# Side-chain changes in a nanobody against topology modulation protein

The target was topology modulation protein from Enterococcaceae.

Target sequence: MNLQTSKRILIIGSPGSGKSTLAGILEKKLSLPVIHLDQINWKNNKETLSSQEFDEKLISILSSRVWIIDGNYNRTLELRIQAADTVIWLDFPRLLCVYRVLKRYILGKFRESSYGNPNRLEKEFISFIWHFNKTNKPNMLFLMKKYEKNCQFYQIKRPKEIKQLFV

Starting nanobody, numbered sequentially along the chain: QVQLVESGGGSVQAGGSLRLSCAASGVFDDFSIMGWFRQAPGKQREFVAAIRRDGIFIYYADSVKGRFTITRDNAKNTMYLQMDSLKPEDTAVYYCNAPNPTSPTGVEKYWGQGTQVTVSS

The two are predicted to dock like this:
């Protein structure tokens, strides 16, 4: 796998898959700016953007020549894939993703996290992680096929395969 | 240096059609995204449509989907917006934009001067 020529990288995966960690590693190795979609969705501490406001910000970012985007937001997934030259899909087992979220929650209780509501462990959030692949994997496979001639796709099924991105 | 010139604006009755053009000077790669935005008096500028030079990326705002069609002619370095079934709420100054090729992040963009579209009842 060769990311040295990649300029517009999209990172997709369940919470607990390590998207943000990989984004940070790639930012340093490739000198590309990282945009975290969850951070741009907030108007202020209390309000999220409307779909129109979010899409306008997203179009502006996607018009840039270089970026790494970390975030899922299924509604805009195809739009983001159309703009990317590289998609890295962290397709890890749901048990691993749940384990990592639980581990982070426990460690966050001892270290006071700086995320918004970072240490809340809601049943709905765990359910989202548990069902992420059932809900999202068929669409990702469809989009990979649809855009295979225009974009490099890397489906990473195990954390140890991440090393393959750097050879 | 990129220069953008919009044309094709004018006045039309509701239900009518107009075709806007955006002629660009400059060098763009296949992944360059050009867009149309509009601004009605007293309102913020809003996104209308965008297209990448390779034709793969095409996106429309919900308010114009199904009525507007964005196209490009790469040989003429020109982008078009075909506007059908026009409504009075489509009245605005329409601007095109293109990426600034000297910006490392691509955040800076060139904008045209705008072309007025007026749709009367």
């Amino acid at each position: 796998m060769n990311l040295q020529t990649s300029k517009r990288i999209l990172i997709i995966g369940s919470p607990g898959s390590g998207k943000s960690t990989l984004a940070g590693i790639l930012e340093k190795k490739l000198s590309l700016p990282v945009i975290h979609l969850d951070q741009i969705n907030w108007k202020n501490n209390k309000e999220t953007l409307s779909s129109q406001e979010f899409d306008e910000k997203l179009i502006s970012i996607l018009s840039s020549r270089v970026w790494i985007i970390d975030g899922n937001y299924n509604r805009t997934l195809e739009l983001r894939i159309q703009a990317a030259d590289t998609v890295i899909w962290l397709d890890f087992p749901r048990l691993l993703c749940v384990y990592r979220v639980l581990k982070r929650y426990i460690l966050g209780k001892f270290r006071e996290s700086s995320y918004g509501n970072p240490n809340r462990l809601e049943k709905e959030f765990i359910s989202f992680i548990w069902h992420f692949n059932k809900t999202n994997k068929p669409n990702m496979l469809f989009l990979m096929k649809k855009y295979e001639k225009n974009c490099q796709f890397y489906q990473i099924k195990r954390p140890k395969e991440i090393k393959q991105l750097f050879v | 240096q990129v220069q953008l010139v919009e044309s094709g604006g004018g006045s039309v009755q509701a239900g009518g059609s107009l075709r806007l053009s955006c002629a660009a000077s400059g060098v763009f790669d296949d992944f360059s995204i050009m867009g149309w935005f509009r601004q009605a008096p007293g309102k913020q500028r809003e996104f209308v449509a965008a297209i990448r030079r390779d034709g793969i990326f095409i996106y429309y705002a919900d308010s114009v989907k199904g009525r507007f069609t964005i196209t490009r002619d790469n040989a003429k370095n020109t982008m078009y917006l075909q506007m059908d079934s026009l409504k009075p709420e489509d009245t605005a100054v329409y601007y095109c934009n293109a990426p600034n090729p000297t910006s490392p992040t691509g955040v800076e963009k060139y904008w045209g001067q705008g072309t007025q579209v007026t749709v009367s009842s």

All structures and changes in binding described here were predicted by computation, and none was measured.

## Round 1: p.Asp29Trp + p.Lys109Thr

Predicted affinity fell with p.Asp29Trp + p.Lys109Thr, so the starting design remained the template. Asp29 in CDR1 had formed a salt bridge with target Arg65, while Lys109 in CDR3 only grazed target Ser60 and Ser63. The variant could not be placed reliably. Tryptophan cannot replace a charge pair, but either change could have been responsible.

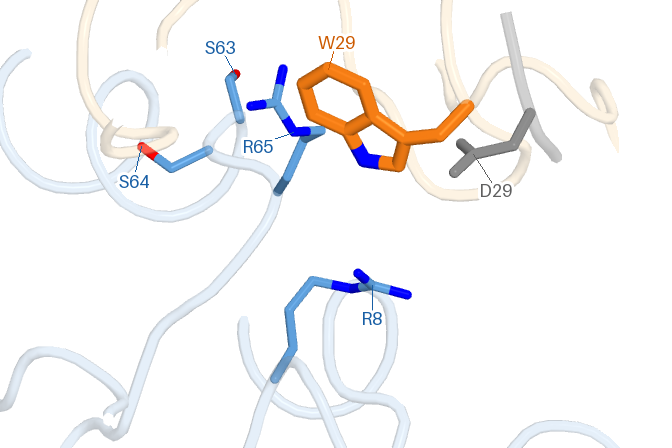
The p.Asp29Trp change near target Arg8 and Arg65, with the old side chain gray, the new one orange and target residues blue. The close-ups each come from a single predicted structure, whose polar contacts are dashed; the text follows the consensus of the predictions, so the two can differ.

## Round 2: p.Ile56Asp + p.Gly106Trp

The pair p.Ile56Asp + p.Gly106Trp was predicted to weaken binding and was dropped. Ile56 in CDR2 had rested against target Asn150, and the backbone of Gly106 in CDR3 had hydrogen-bonded to target Ser64. No dependable model emerged, though a loop lying that close to the target may have had little room for an indole.

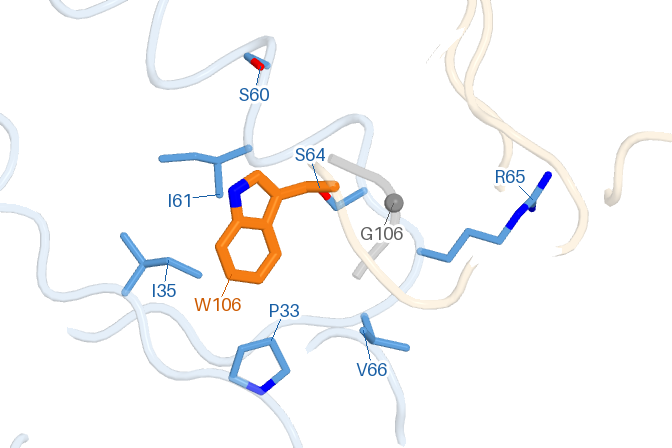
The p.Gly106Trp change overlaid on the template's pose, near target Ser64, Arg65 and Val66.

## Round 3: p.Ser32Lys + p.Arg52Lys

With p.Ser32Lys + p.Arg52Lys, the nanobody was expected to be a weaker binder, and the template stood. Binder Arg52 had hydrogen-bonded to the backbone of target Gln82 and Ala83, and binder Ser32 had brushed target Arg65. The new contacts were uncertain. Lysine keeps arginine's charge but lacks the branched guanidinium that can bridge two carbonyls, and the added lysine at 32 may also have repelled target Arg65.

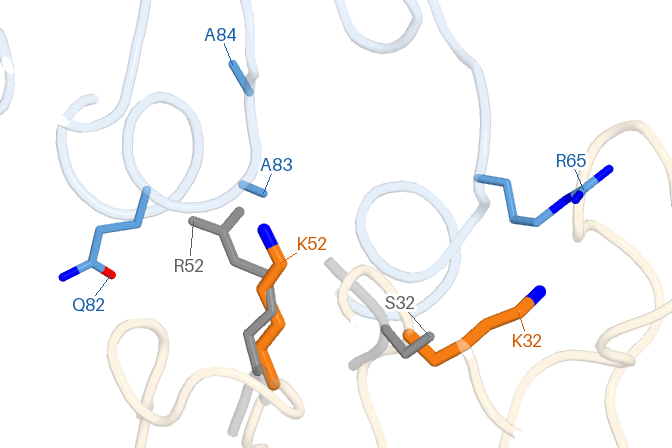
The p.Ser32Lys + p.Arg52Lys changes with target Arg65, Gln82 and Ala83.

## Round 4: p.Phe57Gln

On its own, p.Phe57Gln was predicted to be strongly deleterious and was not kept. Phe57 in CDR2 had nestled against a largely nonpolar helical patch formed by target Ile59, Leu62, Leu79, Gln82 and Ala83. The variant had no convincing placement. A polar amide is costly to strip of water, and this patch probably offered little in return.

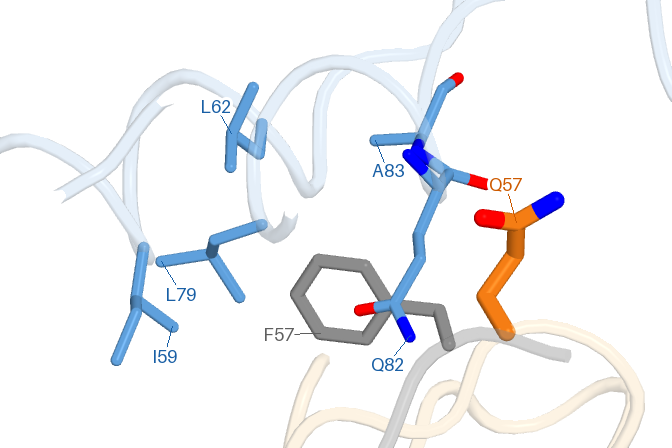
The p.Phe57Gln change among target Ile59, Leu62, Leu79, Gln82 and Ala83.

## Round 5: p.Ile56Tyr

The change p.Ile56Tyr was predicted to be neutral, so the template kept isoleucine. Binder Tyr56 still lay against target Asn150 and added a backbone hydrogen bond to target Gln82, but binder Thr105 lost its backbone bond to target Ser64. Gain and loss may have cancelled.

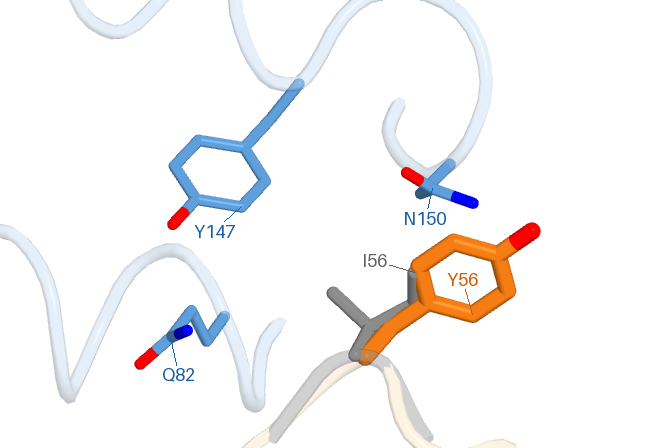
The p.Ile56Tyr change beside target Gln82, Tyr147 and Asn150.

## Round 6: p.Phe57Tyr + p.Lys109Ser

Predicted affinity was far lower for p.Phe57Tyr + p.Lys109Ser, and neither change was retained. The binding geometry was unresolved. Tyrosine preserved the ring at binder position 57 but may have pushed a hydroxyl into the nonpolar patch around target Leu62 and Leu79. Losing binder Lys109, with its light contact to target Ser60 and Ser63, could also have contributed.

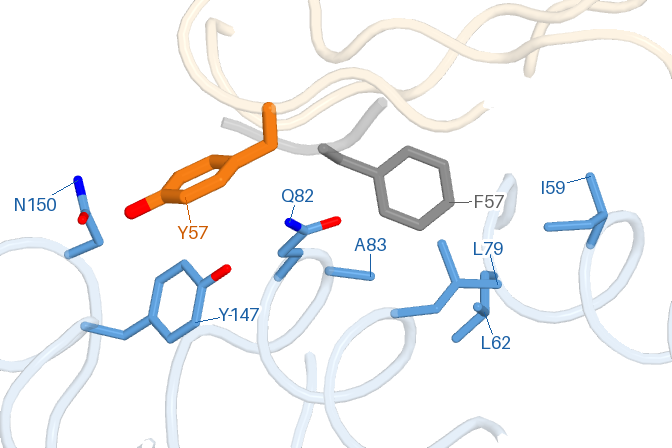
The p.Phe57Tyr change with target Ile59, Leu62, Leu79 and their neighbours.

## Round 7: p.Lys109Thr

Taken alone, p.Lys109Thr was predicted to weaken binding and was set aside. The lysine's glancing contact with target Ser60 and Ser63 did not explain this, and the variant gave no trustworthy structure. The result did mean that the loss in round 1 could not be pinned on removing the salt bridge.

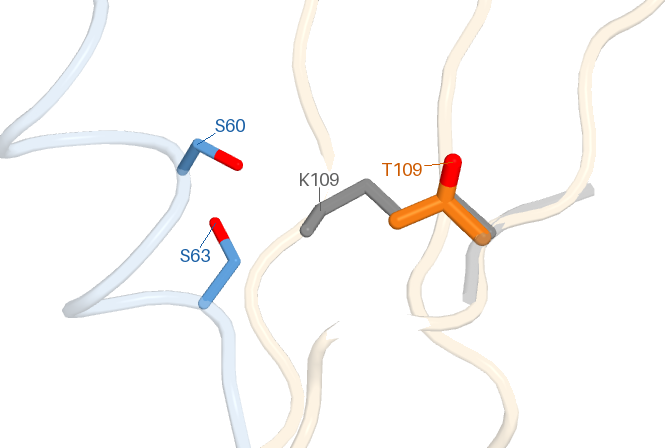
The p.Lys109Thr change superimposed on the template's pose, beside target Ser60 and Ser63.

## Round 8: p.Phe57His + p.Pro104Tyr

The p.Phe57His + p.Pro104Tyr variant was expected to be a much weaker binder and was discarded. Pro104 in CDR3 had only skimmed target Val66, whereas binder Phe57 had covered the nonpolar patch. Histidine's more polar ring was the likelier cause, by analogy with glutamine, but the changes came together and their contacts could not be assigned.

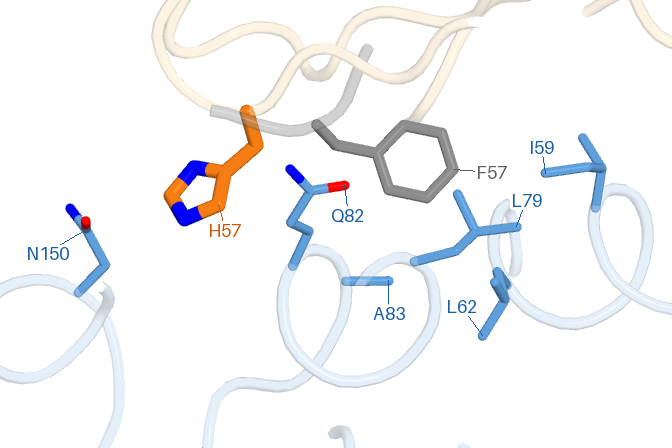
The p.Phe57His change facing target Ile59, Leu62, Leu79 and Ala83.

## Round 9: p.Arg52Phe + p.Phe57Asp

Predicted affinity fell sharply with p.Arg52Phe + p.Phe57Asp, leaving the template unchanged. No credible complex was obtained, and chemistry made both changes suspect. Phenylalanine cannot donate the hydrogen bonds that binder Arg52 had made to the target backbone at Gln82 and Ala83, and aspartate would have brought a charge against the target's leucines.

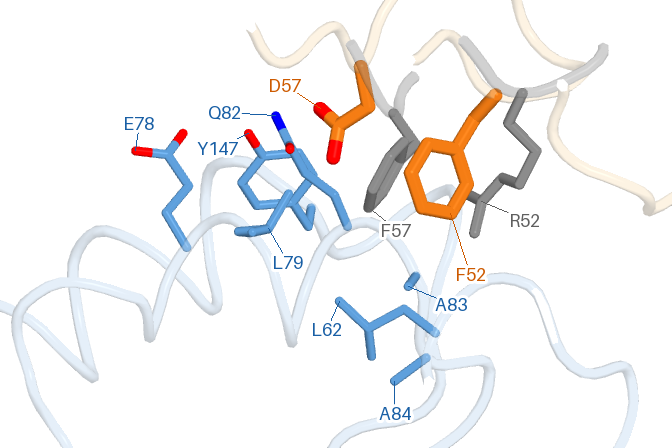
The p.Arg52Phe + p.Phe57Asp changes overlaid on the template's pose, with target Leu62, Leu79, Gln82 and Ala83.

## Round 10: p.Ile33Glu + p.Ile58Asn

Together, p.Ile33Glu + p.Ile58Asn were predicted to be strongly deleterious and went no further. Ile33 in CDR1 had leaned on target Ser63, while Ile58 in CDR2 scarcely reached target Gln82. The variant's position was uncertain, but partly burying a carboxylate at binder position 33 would plausibly have been costly.

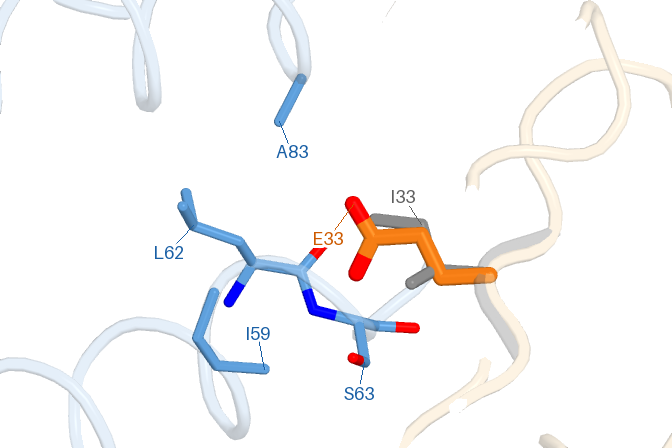
The p.Ile33Glu change placed on the template's pose, near target Ile59, Leu62 and Ser63.

## Round 11: p.Pro104Asp

Predicted affinity was essentially unchanged by p.Pro104Asp, and proline stayed. In place of a faint contact with target Val66, binder Asp104 made a main-chain hydrogen bond to the backbone of target Arg65. That bond did not involve the new carboxylate, which may be why the charge brought no evident benefit.

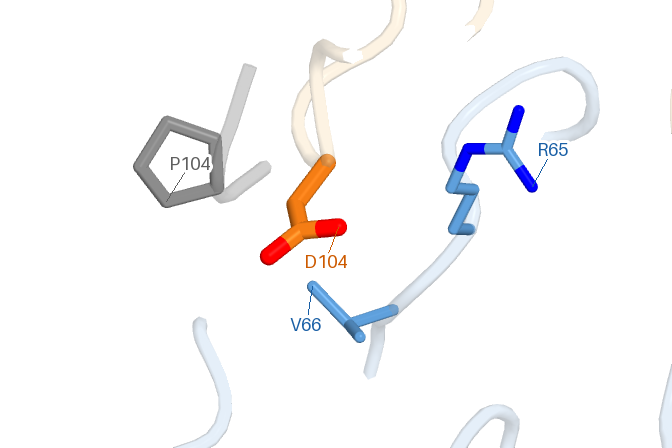
The p.Pro104Asp change next to target Arg65 and Val66.

## Round 12: p.Ile58Thr + p.Gly106Ser

The combination p.Ile58Thr + p.Gly106Ser lowered predicted affinity and was not adopted. Binder Ile58 had made only marginal contact with target Gln82, while the backbone of binder Gly106 had bonded to target Ser64. The variant could not be positioned with confidence. As in round 2, the loop may have needed glycine's small size or flexibility, though neither round isolated that change.

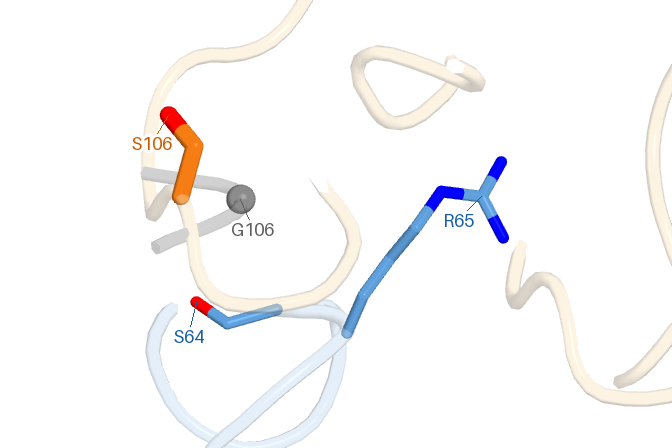
The p.Gly106Ser change superimposed on the template's pose, beside target Ser64 and Arg65.

## Round 13: p.Ile56Lys + p.Phe57Leu

The pair p.Ile56Lys + p.Phe57Leu was predicted to strengthen binding, and this variant became the template. Binder Leu57 sat against target Leu79, Gln82 and Ala83, without the phenylalanine's reach to Ile59 and Leu62. Binder Lys56 only brushed target Gln82 and Asn150, where isoleucine had rested on the latter.

The nanobody also shifted. Its framework residues Phe37 and Glu46 met target Glu56 and Gln52, respectively, and its Ile58 gained a backbone hydrogen bond to target Gln82. In exchange, binder Phe47 lost its packing and backbone bond with target Glu56, and binder Tyr59 lost its hydrogen bond to target Asp55. A smaller but still nonpolar residue at 57 may have allowed this reseating, although neither change could be credited alone.

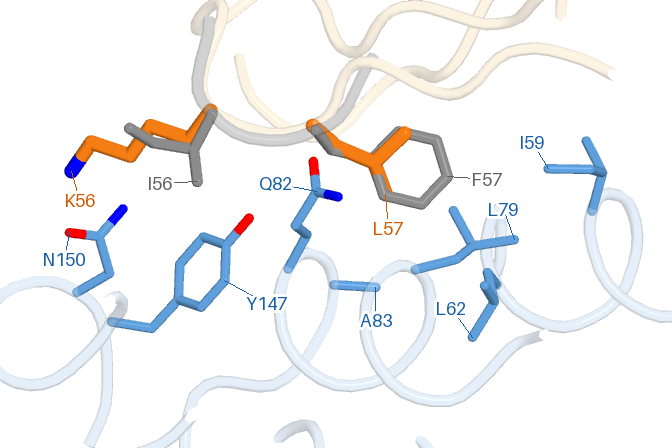
The p.Ile56Lys + p.Phe57Leu changes with target Leu79, Gln82, Ala83 and Asn150.

## Round 14: p.Ile58Thr

On the new template, p.Ile58Thr was predicted to be neutral and was not carried forward. Both residues made the same backbone hydrogen bond to target Gln82, suggesting that the main chain mattered more here than the choice between two β-branched side chains.

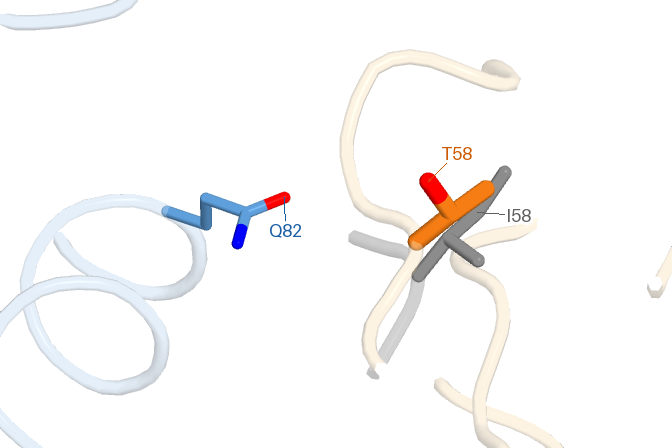
The p.Ile58Thr change beside target Gln82.

## Round 15: p.Leu57Gly + p.Tyr59Met

A much weaker binder was expected from p.Leu57Gly + p.Tyr59Met, so the template held. Binder Leu57 and Tyr59 had both pressed against target Leu79, with the leucine also covering target Gln82 and Ala83. No reliable arrangement was found. Removing one side chain and the other's ring probably left the nonpolar patch poorly covered.

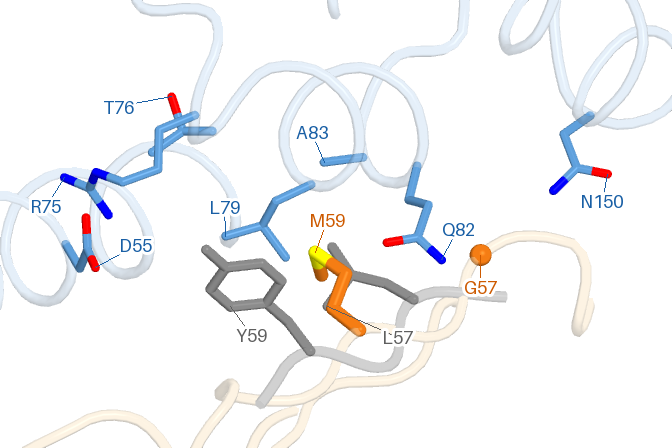
The p.Leu57Gly + p.Tyr59Met changes with target Asp55, Leu79, Gln82 and Ala83.

## Round 16: p.Arg52Ile

Predicted affinity fell steeply with p.Arg52Ile, and arginine was retained. Binder Arg52 had hydrogen-bonded to the backbone of target Ala83 while lying near the like charge of target Arg8. The variant's contacts were unclear, but the loss of a long hydrogen-bond donor apparently outweighed any relief from repulsion.

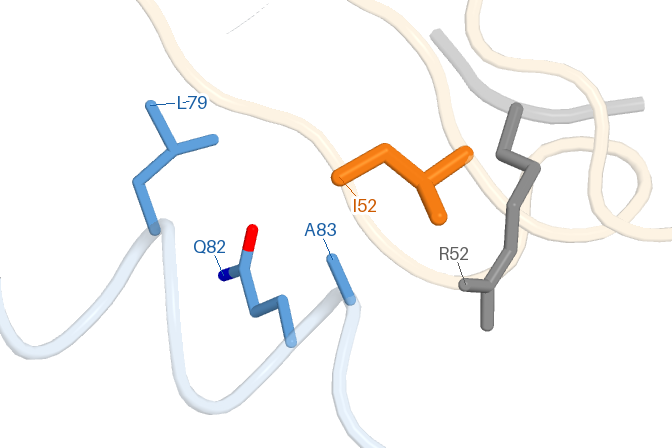
The p.Arg52Ile change near target Leu79, Gln82 and Ala83.

## Round 17: p.Tyr59Pro

The change p.Tyr59Pro was predicted to weaken binding greatly and was rejected. The tyrosine had lain against target Leu79, and the proline variant had no well-defined placement. Proline removes both the aromatic ring and a backbone NH, so lost packing, a distorted binder strand or both could have been responsible.

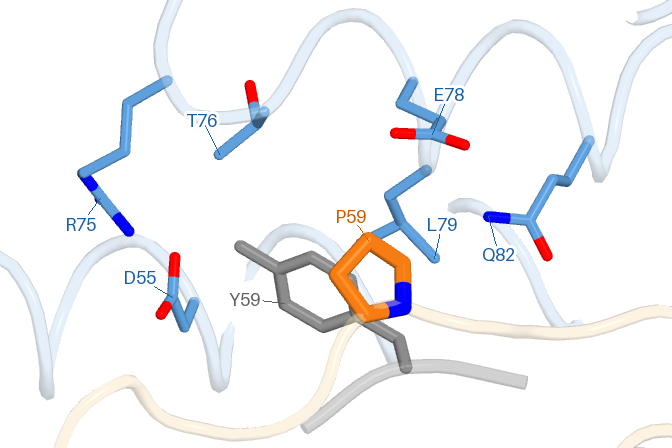
The p.Tyr59Pro change overlaid on the template's pose, near target Asp55, Leu79 and Gln82.

## Round 18: p.Ile33Tyr

Predicted affinity rose sharply with p.Ile33Tyr, and the change was kept. Binder Ile33 had contacted target Leu62 and Ser63, whereas the tyrosine lay across Ile59 and Ser63, one helical turn apart. The nanobody shifted again, bringing its Phe31 against target Ser63 and Arg65 and giving its Phe47 a backbone hydrogen bond to target Gln52.

Binder Arg52 no longer sat close to target Arg8 and gave up its bond to target Ala83, while binder Leu57 stopped packing against target Gln82. The broad ring probably fitted the helix surface better, and reduced charge repulsion may have helped.

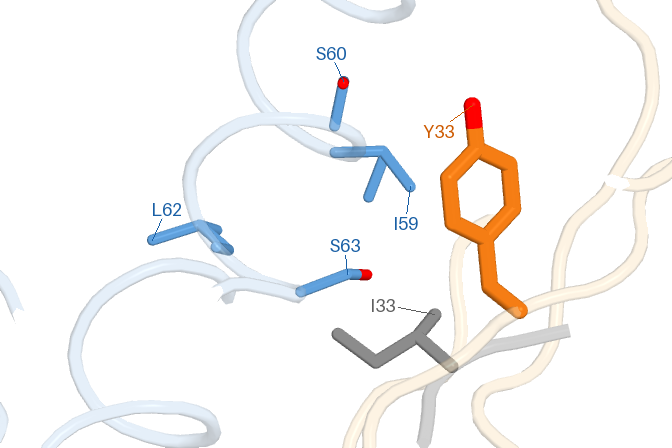
The p.Ile33Tyr change with target Ile59, Ser60, Leu62 and Ser63.

## The final design and what the target favors

The best design carried p.Ile33Tyr + p.Ile56Lys + p.Phe57Leu. Its predicted affinity was far higher than that of the starting nanobody, and its interface was modelled with moderate confidence.

Final sequence: QVQLVESGGGSVQAGGSLRLSCAASGVFDDFSYMGWFRQAPGKQREFVAAIRRDGKLIYYADSVKGRFTITRDNAKNTMYLQMDSLKPEDTAVYYCNAPNPTSPTGVEKYWGQGTQVTVSS

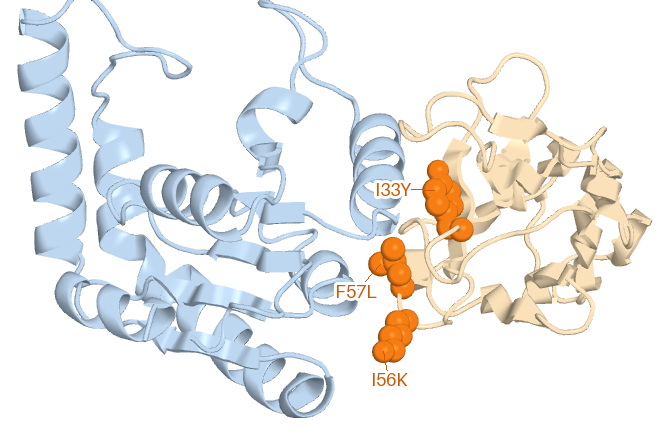
The whole final complex, with the target pale blue, the binder pale orange and side chains that differ from the start as orange spheres.

The predictions favored nonpolar cover for target Ile59, Leu62 and Leu79. In the final model, binder Leu57 contacted all of these, Tyr33 laid its ring over target Ile59 and Ser63, and Tyr59 combined packing on the patch with a restored hydrogen bond to target Asp55. Arginine was the preferred residue at binder position 52, where it ended up bonded to the backbone of target Leu62.

Around this core, binder Asp29 paired with target Arg65, and binder Phe31 rested on target Arg8, Ser63 and Arg65. Framework residues Phe37, Glu46 and Phe47 lined the target helix around Gln52 and Glu56. Binder positions 56, 58 and 104 each tolerated the single change tried there.

The predictions argued against a polar residue at binder position 57, isoleucine at 52, proline at 59 and, for unclear reasons, threonine at 109. On the weaker evidence of paired changes, they also disfavored glycine at 57, glutamate at 33 and replacing Gly106.